A binder at this site had to cover an exposed stretch of β-strand and its flanking loops, where backbone groups, charged side chains and small hydrophobic patches lay side by side. Burying such a surface strips water from polar groups, which then need new partners. The target was a DUF192 domain-containing protein from Roseobacteraceae, and the binder was a 68-residue minibinder. All structures and outcomes here were computed, so each verdict reflects a predicted complex and no measurement.

Target sequence: MTVTGEWGQARFHVQVADDNAERGRGLMFVEEMPTMAGMLFVYEAPQRASFWMANTLIPLDMIFAAPDGTVTRVHHEAIPHDRTPIDGGDNVRYVLEINGGLAAQLGISEGDVLQHPAIGPDPALPCR

Starting binder: DDKYIDFDFYNGKGEIRLSLYDKREQKITPLFRAKSEEEVIKFLEENGYSKYIDEFKEEVELFKKYFQ

Modelled complex:
Amino acid sequence: MTVTGEWGQARFHVQVADDNAERGRGLMFVEEMPTMAGMLFVYEAPQRASFWMANTLIPLDMIFAAPDGTVTRVHHEAIPHDRTPIDGGDNVRYVLEINGGLAAQLGISEGDVLQHPAIGPDPALPCR
Amino acid sequence: DDKYIDFDFYNGKGEIRLSLYDKREQKITPLFRAKSEEEVIKFLEENGYSKYIDEFKEEVELFKKYFQ
């Protein structure tokens, strides 16, 4: 999948979590992952997103996106093992989790656009 | 090269989904939904995508190493 902003583009290699069990597990128990690896969380409908770091061993960046794939919030460097809920805000249908600190390093911010086949039907960058 | 294949792992569905990304056109084309690694390799061989097989095998090994 691709994230696009004024800074350019970045390609991520993702697992897709598109049901309650896969989303609930997330990246729990992962001890490390490749720099450009991540997980794309897909919800059936837009909702207020709440995430945590229970059983999560590495720092993560959480990139929250609207139904069209537009980034609405970035939570930087979520703390391993922290059970405090992280508020992703309203109207979230997709969440990209990547290695902690990488979003800041690349310049990923609100208004950037996610591209993936699961994003639609009306993506901000169409998948034609 | 301006094109590549994305391999998406849908573990909850037991699927690997393939898409062709055209970087220049910013266009994603769904290609195939496989139920196994062997089905992915067969698809790539039979459809003129043999050059992506080594990348696929590498991604599978990284997936197995980091995401058990």

In the starting model, the binder's first strand ran along the target strand carrying R11 through V16. Its second helix reached from target R11 and H13 to the loop around M33 and P34, while its other strands met the region around target Q115. This design was the first running best.

The first variant, S19->D/E59->V, was strongly disfavored by the calculation. Binder S19, in the second strand, had only grazed target P117, whereas E59, in the second helix, had hydrogen-bonded to target H13 and rested against it. The variant could not be placed reliably. Valine cannot supply that hydrogen bond, which made it a plausible culprit, but the pair did not separate the two effects.

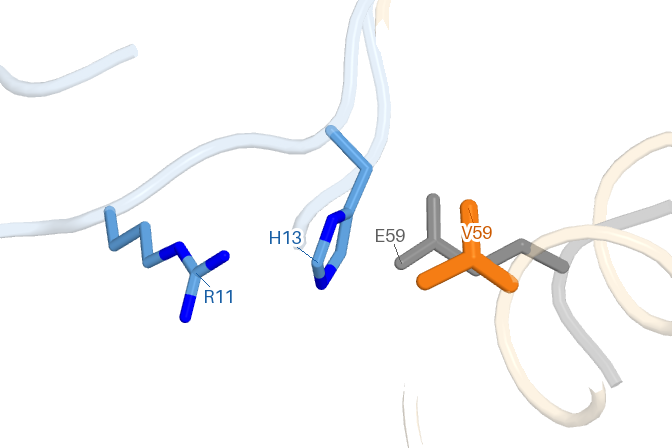
E59->V beside target R11 and H13, with the old side chain gray, the new one orange and target residues blue. Each close-up shows one of several predicted models, with close polar atoms joined by dashes; only those that persist from model to model count as bonds in the text.

With G12->K, the modelled interface deteriorated sharply. Binder G12 sat in the loop after the first strand, just within reach of target D19 and E22. Lysine might seem a natural partner for those acids, yet no dependable pose emerged. The loop may have needed glycine's small size or its unusual backbone freedom.

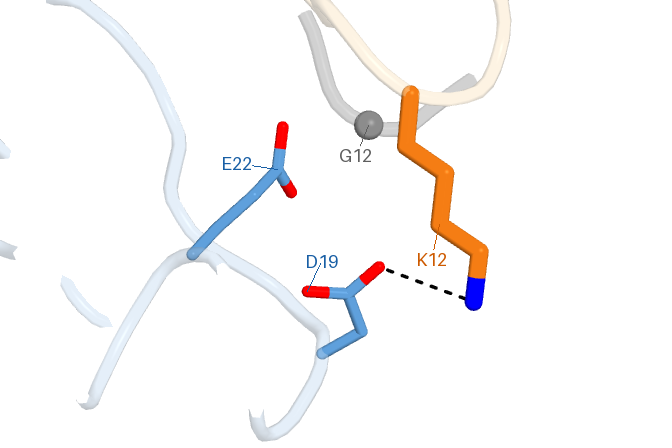
G12->K with target D19 and E22.

D6->N was disfavored. In the first strand, binder D6 had made a hydrogen bond to the backbone of target M1 and a salt bridge with target R11. Asparagine kept the former but reduced the latter to a neutral hydrogen bond, suggesting that the charge mattered. Hydrogen bonds from binder N11 to target Q15 and between the backbones of binder I28 and target C127 also disappeared, although binder T29 gained contact with target R128.

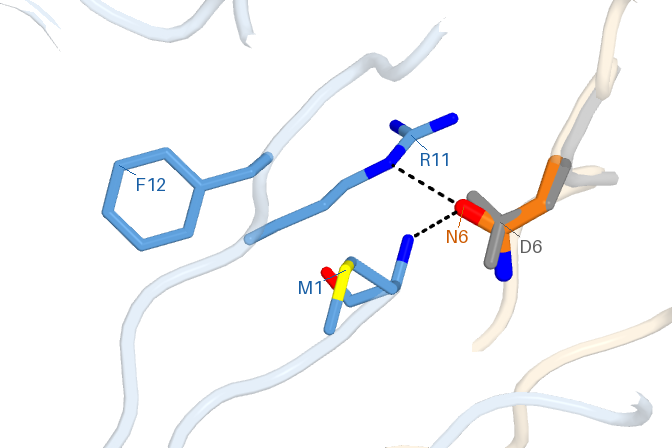
D6->N with target M1, R11 and F12.

The combination D6->N/D8->I made the modelled interface much worse. Besides giving up the charge facing target R11, it removed binder D8, a first-strand residue that had lain against target H116 and hydrogen-bonded to it. No trustworthy complex was predicted. Since D6->N alone had kept its pose, the branched, nonpolar isoleucine probably added to the damage.

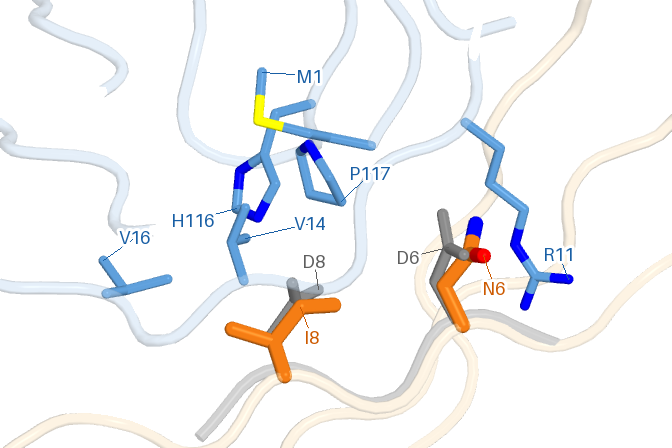
D6->N/D8->I laid onto the earlier design's pose, with target M1, R11, V14, V16, H116 and P117.

F63->S improved the modelled interface. The phenylalanine in the binder's second helix had leaned on target Q15, and serine hydrogen-bonded to that residue instead. A hydroxyl may have suited the glutamine amide better than a bare ring did, even though binder F67 lost touch with target V30. This variant became the running best.

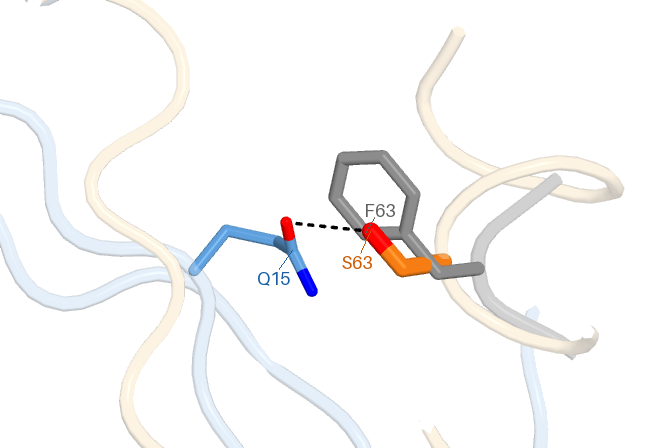
F63->S with target Q15.

The calculation strongly favored Y4->W, which was carried forward as well. Binder Y4, early in the first strand, had hydrogen-bonded to target T2 and lain against target R11. Tryptophan gave up the hydrogen bond and packed against both residues. Its broader ring presumably covered the threonine and the long arginine side chain well enough to outweigh the lost polar contact.

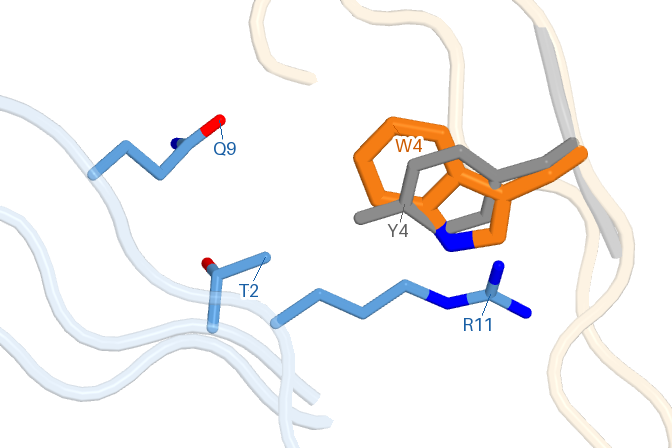
Y4->W with target T2, Q9 and R11.

With K13->H/S63->Y, the modelled interface improved. At binder loop position 13, a salt bridge to target D18 became a hydrogen bond. At binder position 63, the hydrogen bond to target Q15 gave way to ring packing, and nearby F67 lost contact with target L27. These exchanges did not obviously explain the gain, and neither edit could be credited alone. Both joined W4 in the running best.

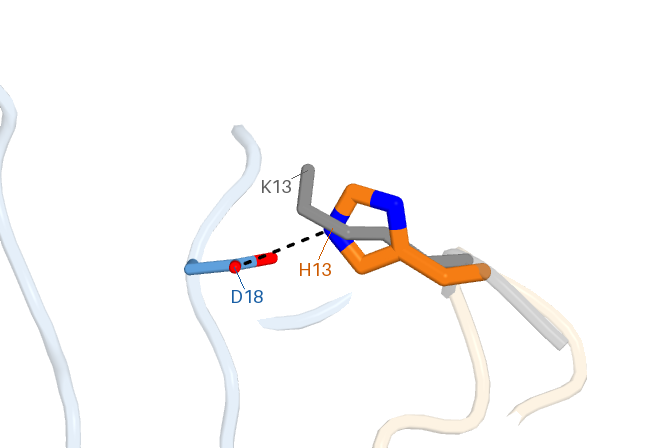
K13->H with target D18.

W4->D was heavily disfavored. The binder's tryptophan had covered target T2 and R11, and with aspartate there the prediction found no convincing arrangement. An acid near an arginine can look attractive, but this position appeared to depend on a broad surface that a short carboxylate could not offer.

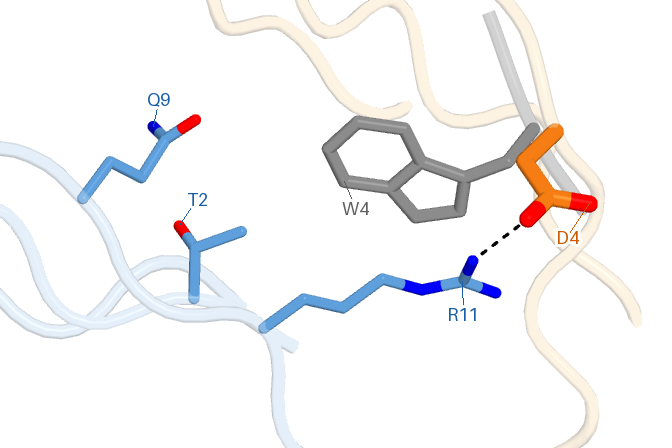
W4->D with target T2, Q9 and R11.

The reversion W4->Y caused the modelled interface to deteriorate. Tyrosine recovered its hydrogen bond to target T2 and still lay against R11, but packing on T2 was lost both here and from binder Y21. This agreed with the earlier comparison: tyrosine could support the pose, while the larger aromatic was preferred.

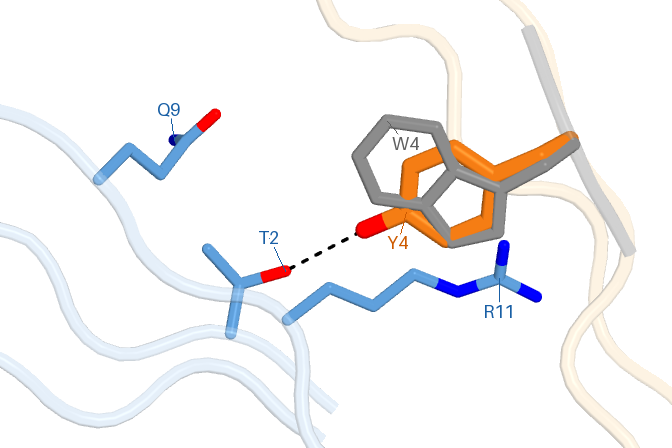
W4->Y with target T2, Q9 and R11.

Y66->I/F67->D brought a large deterioration in the modelled interface. At the end of the binder's second helix, Y66 had covered target E32, M33 and P34, and F67 had covered target Q15, V30 and M33. Isoleucine reached V30 and P34, while aspartate held no lasting contact. New hydrogen bonds from binder Y63 to the backbone of target H13 and V14 did not compensate, nor did packing of binder H13 on target D18. Loss of aromatic cover over a largely nonpolar patch was the likely cause, though each edit's share was unknown.

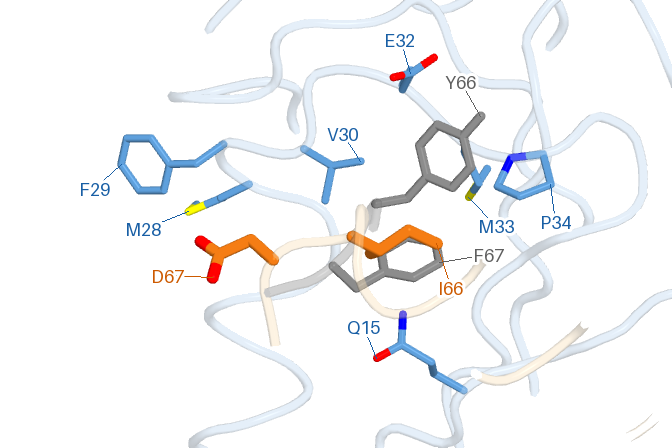
Y66->I/F67->D with target residues including Q15, V30, E32, M33 and P34.

H13->Y in the binder's loop was strongly disfavored. Histidine had hydrogen-bonded to target D18, whereas tyrosine found no stable partner on the target. Both lysine and histidine had engaged that aspartate, so the position seemed to need a donor that could be aimed at it, and tyrosine's hydroxyl perhaps could not.

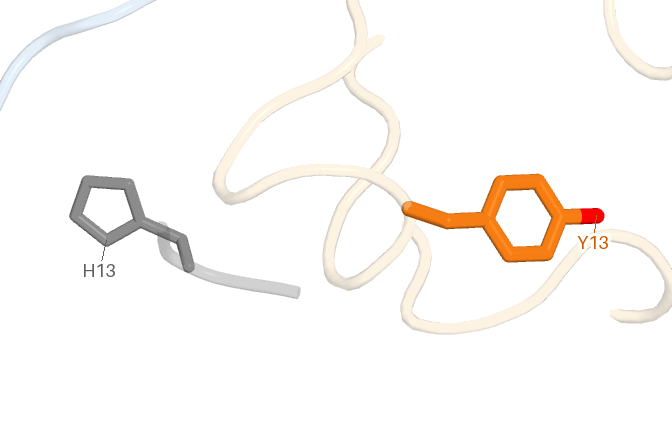
Binder H13->Y, with the old binder laid onto the new pose and no target residue near enough to draw.

After D6->L, the modelled interface deteriorated greatly. Leucine resembles aspartate in shape, but its side chain can neither pair with target R11 nor hydrogen-bond to the backbone of target M1, and the binder's placement became uncertain. Together with the milder asparagine result, this suggested that binder position 6 needed polarity and benefited further from negative charge.

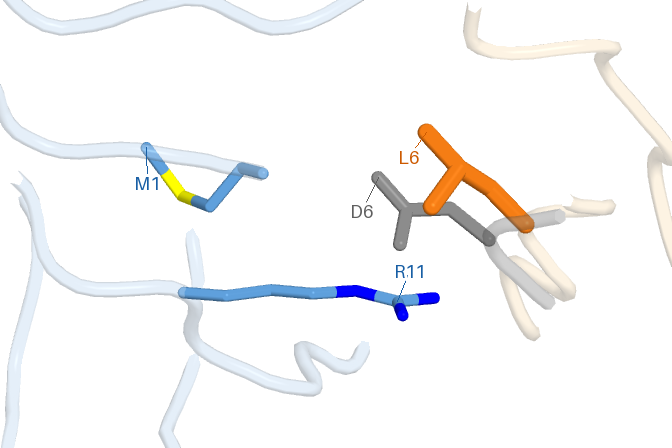
D6->L with target M1 and R11.

K23->Y left the modelled interface essentially unchanged. The lysine, in a binder loop, had only brushed target Q9, and tyrosine settled against it. The added contact apparently contributed little at this peripheral spot, and the running best kept K23.

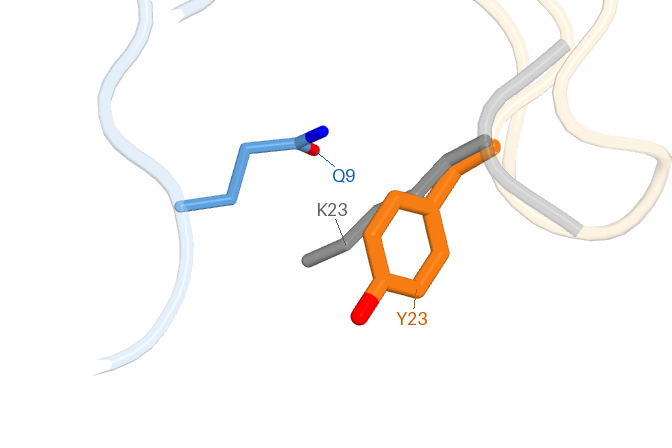
K23->Y with target Q9.

The calculation strongly disfavored D8->A/N11->H. Binder D8 had hydrogen-bonded to target H116, and binder N11, just past the first strand, to target Q15. Alanine removed the carboxylate and histidine put a bulkier ring in place of the amide. With no reliable pose to inspect, the loss could not be assigned to either edit.

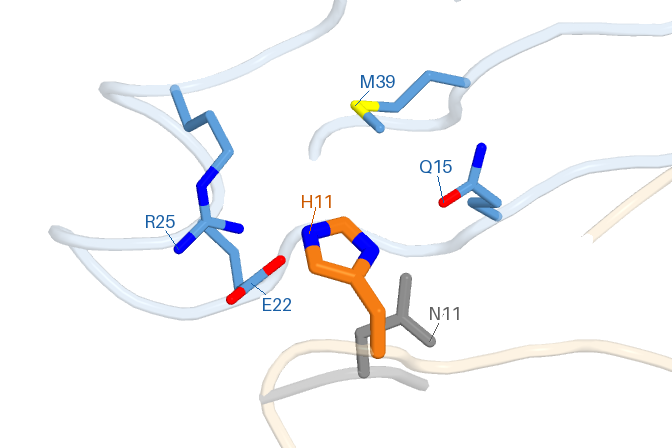
N11->H, with the variant laid onto the earlier design's pose, near target Q15, E22, R25 and M39.

Y10->F made the modelled interface worse. This first-strand binder residue rested against target V16 and D18 with or without its hydroxyl, so the contacts did not explain the result. The hydroxyl may simply have been better suited to the polar surroundings of the aspartate.

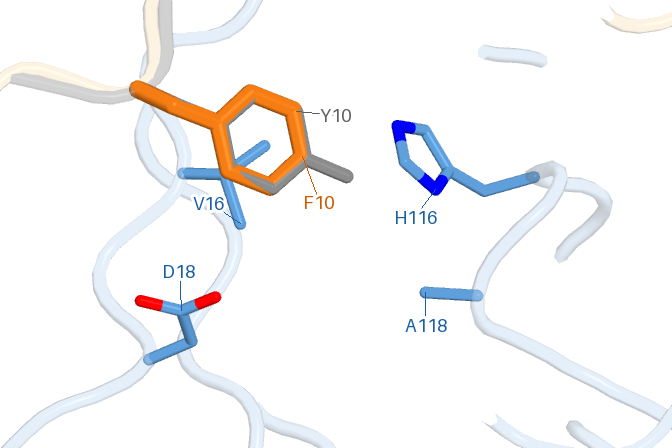
Y10->F with target V16, D18, H116 and A118.

The charge reversal D8->K was disfavored by a wide margin. It replaced the binder's short hydrogen-bond acceptor beside target H116 with a long, positive donor, and the model no longer settled on a credible complex. This variant isolated position 8, supporting the inference that losing the aspartate had also hurt the paired variants containing isoleucine or alanine there.

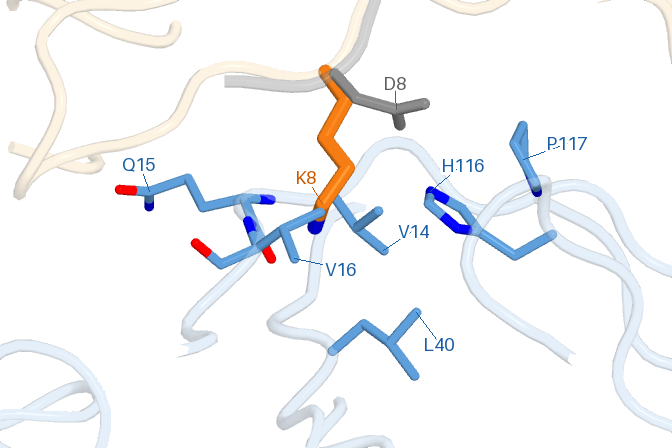
D8->K laid onto the earlier design's pose, with target V14, Q15, V16, L40, H116 and P117.

With E59->A, the modelled interface deteriorated severely. Glutamate had both packed against target H13 and hydrogen-bonded to it, while alanine made no persistent contact. The backbone hydrogen bond between binder F9 and target V14 was also lost, as was the bond from binder N11 to target Q15. Added packing of binder H13 on target D18 and binder F67 on target L27 did not offset this. E59 may therefore have helped seat the neighboring strand, which would also fit the earlier variant with valine there.

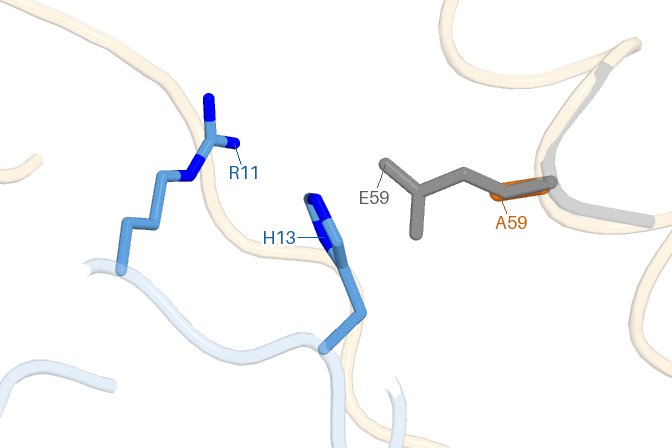
E59->A with target R11 and H13.

G12->R was disfavored by the calculation. Where the binder's glycine had scarcely reached the target, arginine lay against target D19 and E22 and formed a salt bridge with D19. Those contacts alone would have suggested a gain. Since lysine had also lost out, a long side chain here probably carried a cost in loop geometry that charge pairing did not repay.

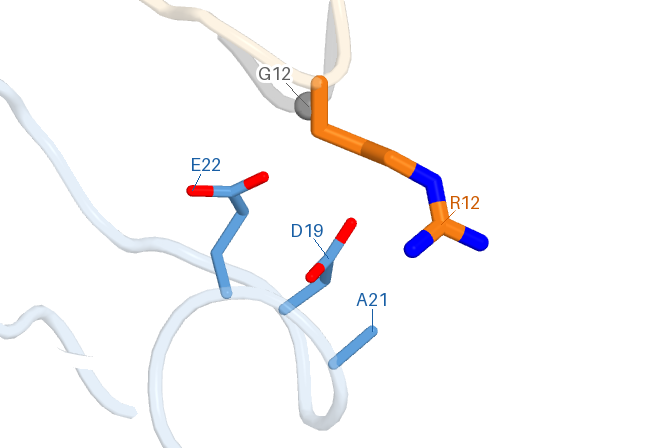
G12->R with target D19, A21 and E22.

I5->D led to a steep deterioration of the modelled interface. Binder I5 had hydrogen-bonded to target R11 through its backbone, which aspartate could in principle also do, yet no well-defined pose remained. Isoleucine favors β-structure and aspartate does so poorly, so the edit may have unsettled the first strand or its packing within the binder.

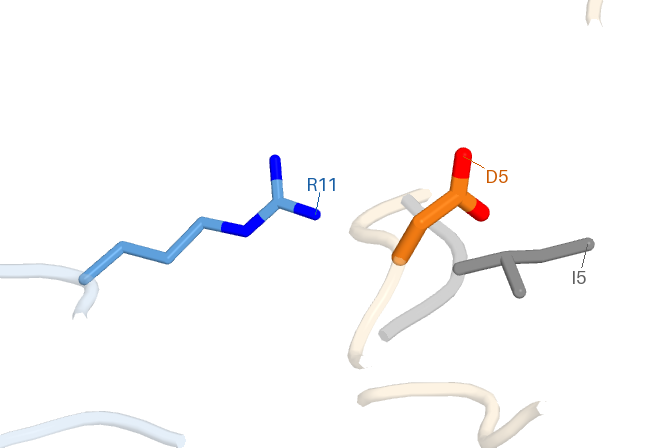
I5->D laid onto the earlier design's pose, with target R11.

The best design overall was the one reached with K13->H/S63->Y. It differed from the start by Y4->W/K13->H/F63->Y, and its confidently predicted interface was strongly favored over the original.

Final binder: DDKWIDFDFYNGHGEIRLSLYDKREQKITPLFRAKSEEEVIKFLEENGYSKYIDEFKEEVELYKKYFQ

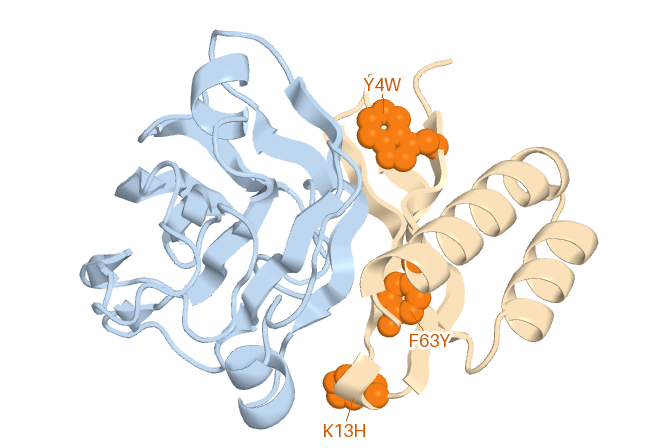
The whole final complex, with the target pale blue, the binder pale orange and the side chains that differ from the start as orange spheres.

For this target, the predictions favored a binder strand that paired with target V14 and V16 through the backbone of F9 and carried closely matched side chains. Binder position 4 did best with tryptophan over target T2 and R11, and position 5 with the strand-forming isoleucine. Aspartates were preferred at binder positions 6 and 8, facing target R11 and H116, and tyrosine at position 10. In the following loop, the calculation favored glycine at 12 and a donor such as histidine at 13, within reach of target D18.

On the binder's second helix, the predictions favored glutamate at 59 against target H13 and the aromatic pair at 66 and 67 over target V30, M33 and P34. Binder position 63 was more tolerant, with serine and tyrosine each appearing beside target Q15 in an improved design. The changes to avoid, by these calculations, were removing the acids at 6, 8 or 59, putting aspartate at 4 or 5, replacing the helix's terminal aromatic pair, placing tyrosine at 13, and trading the loop glycine for a long basic residue, even when that added a salt bridge.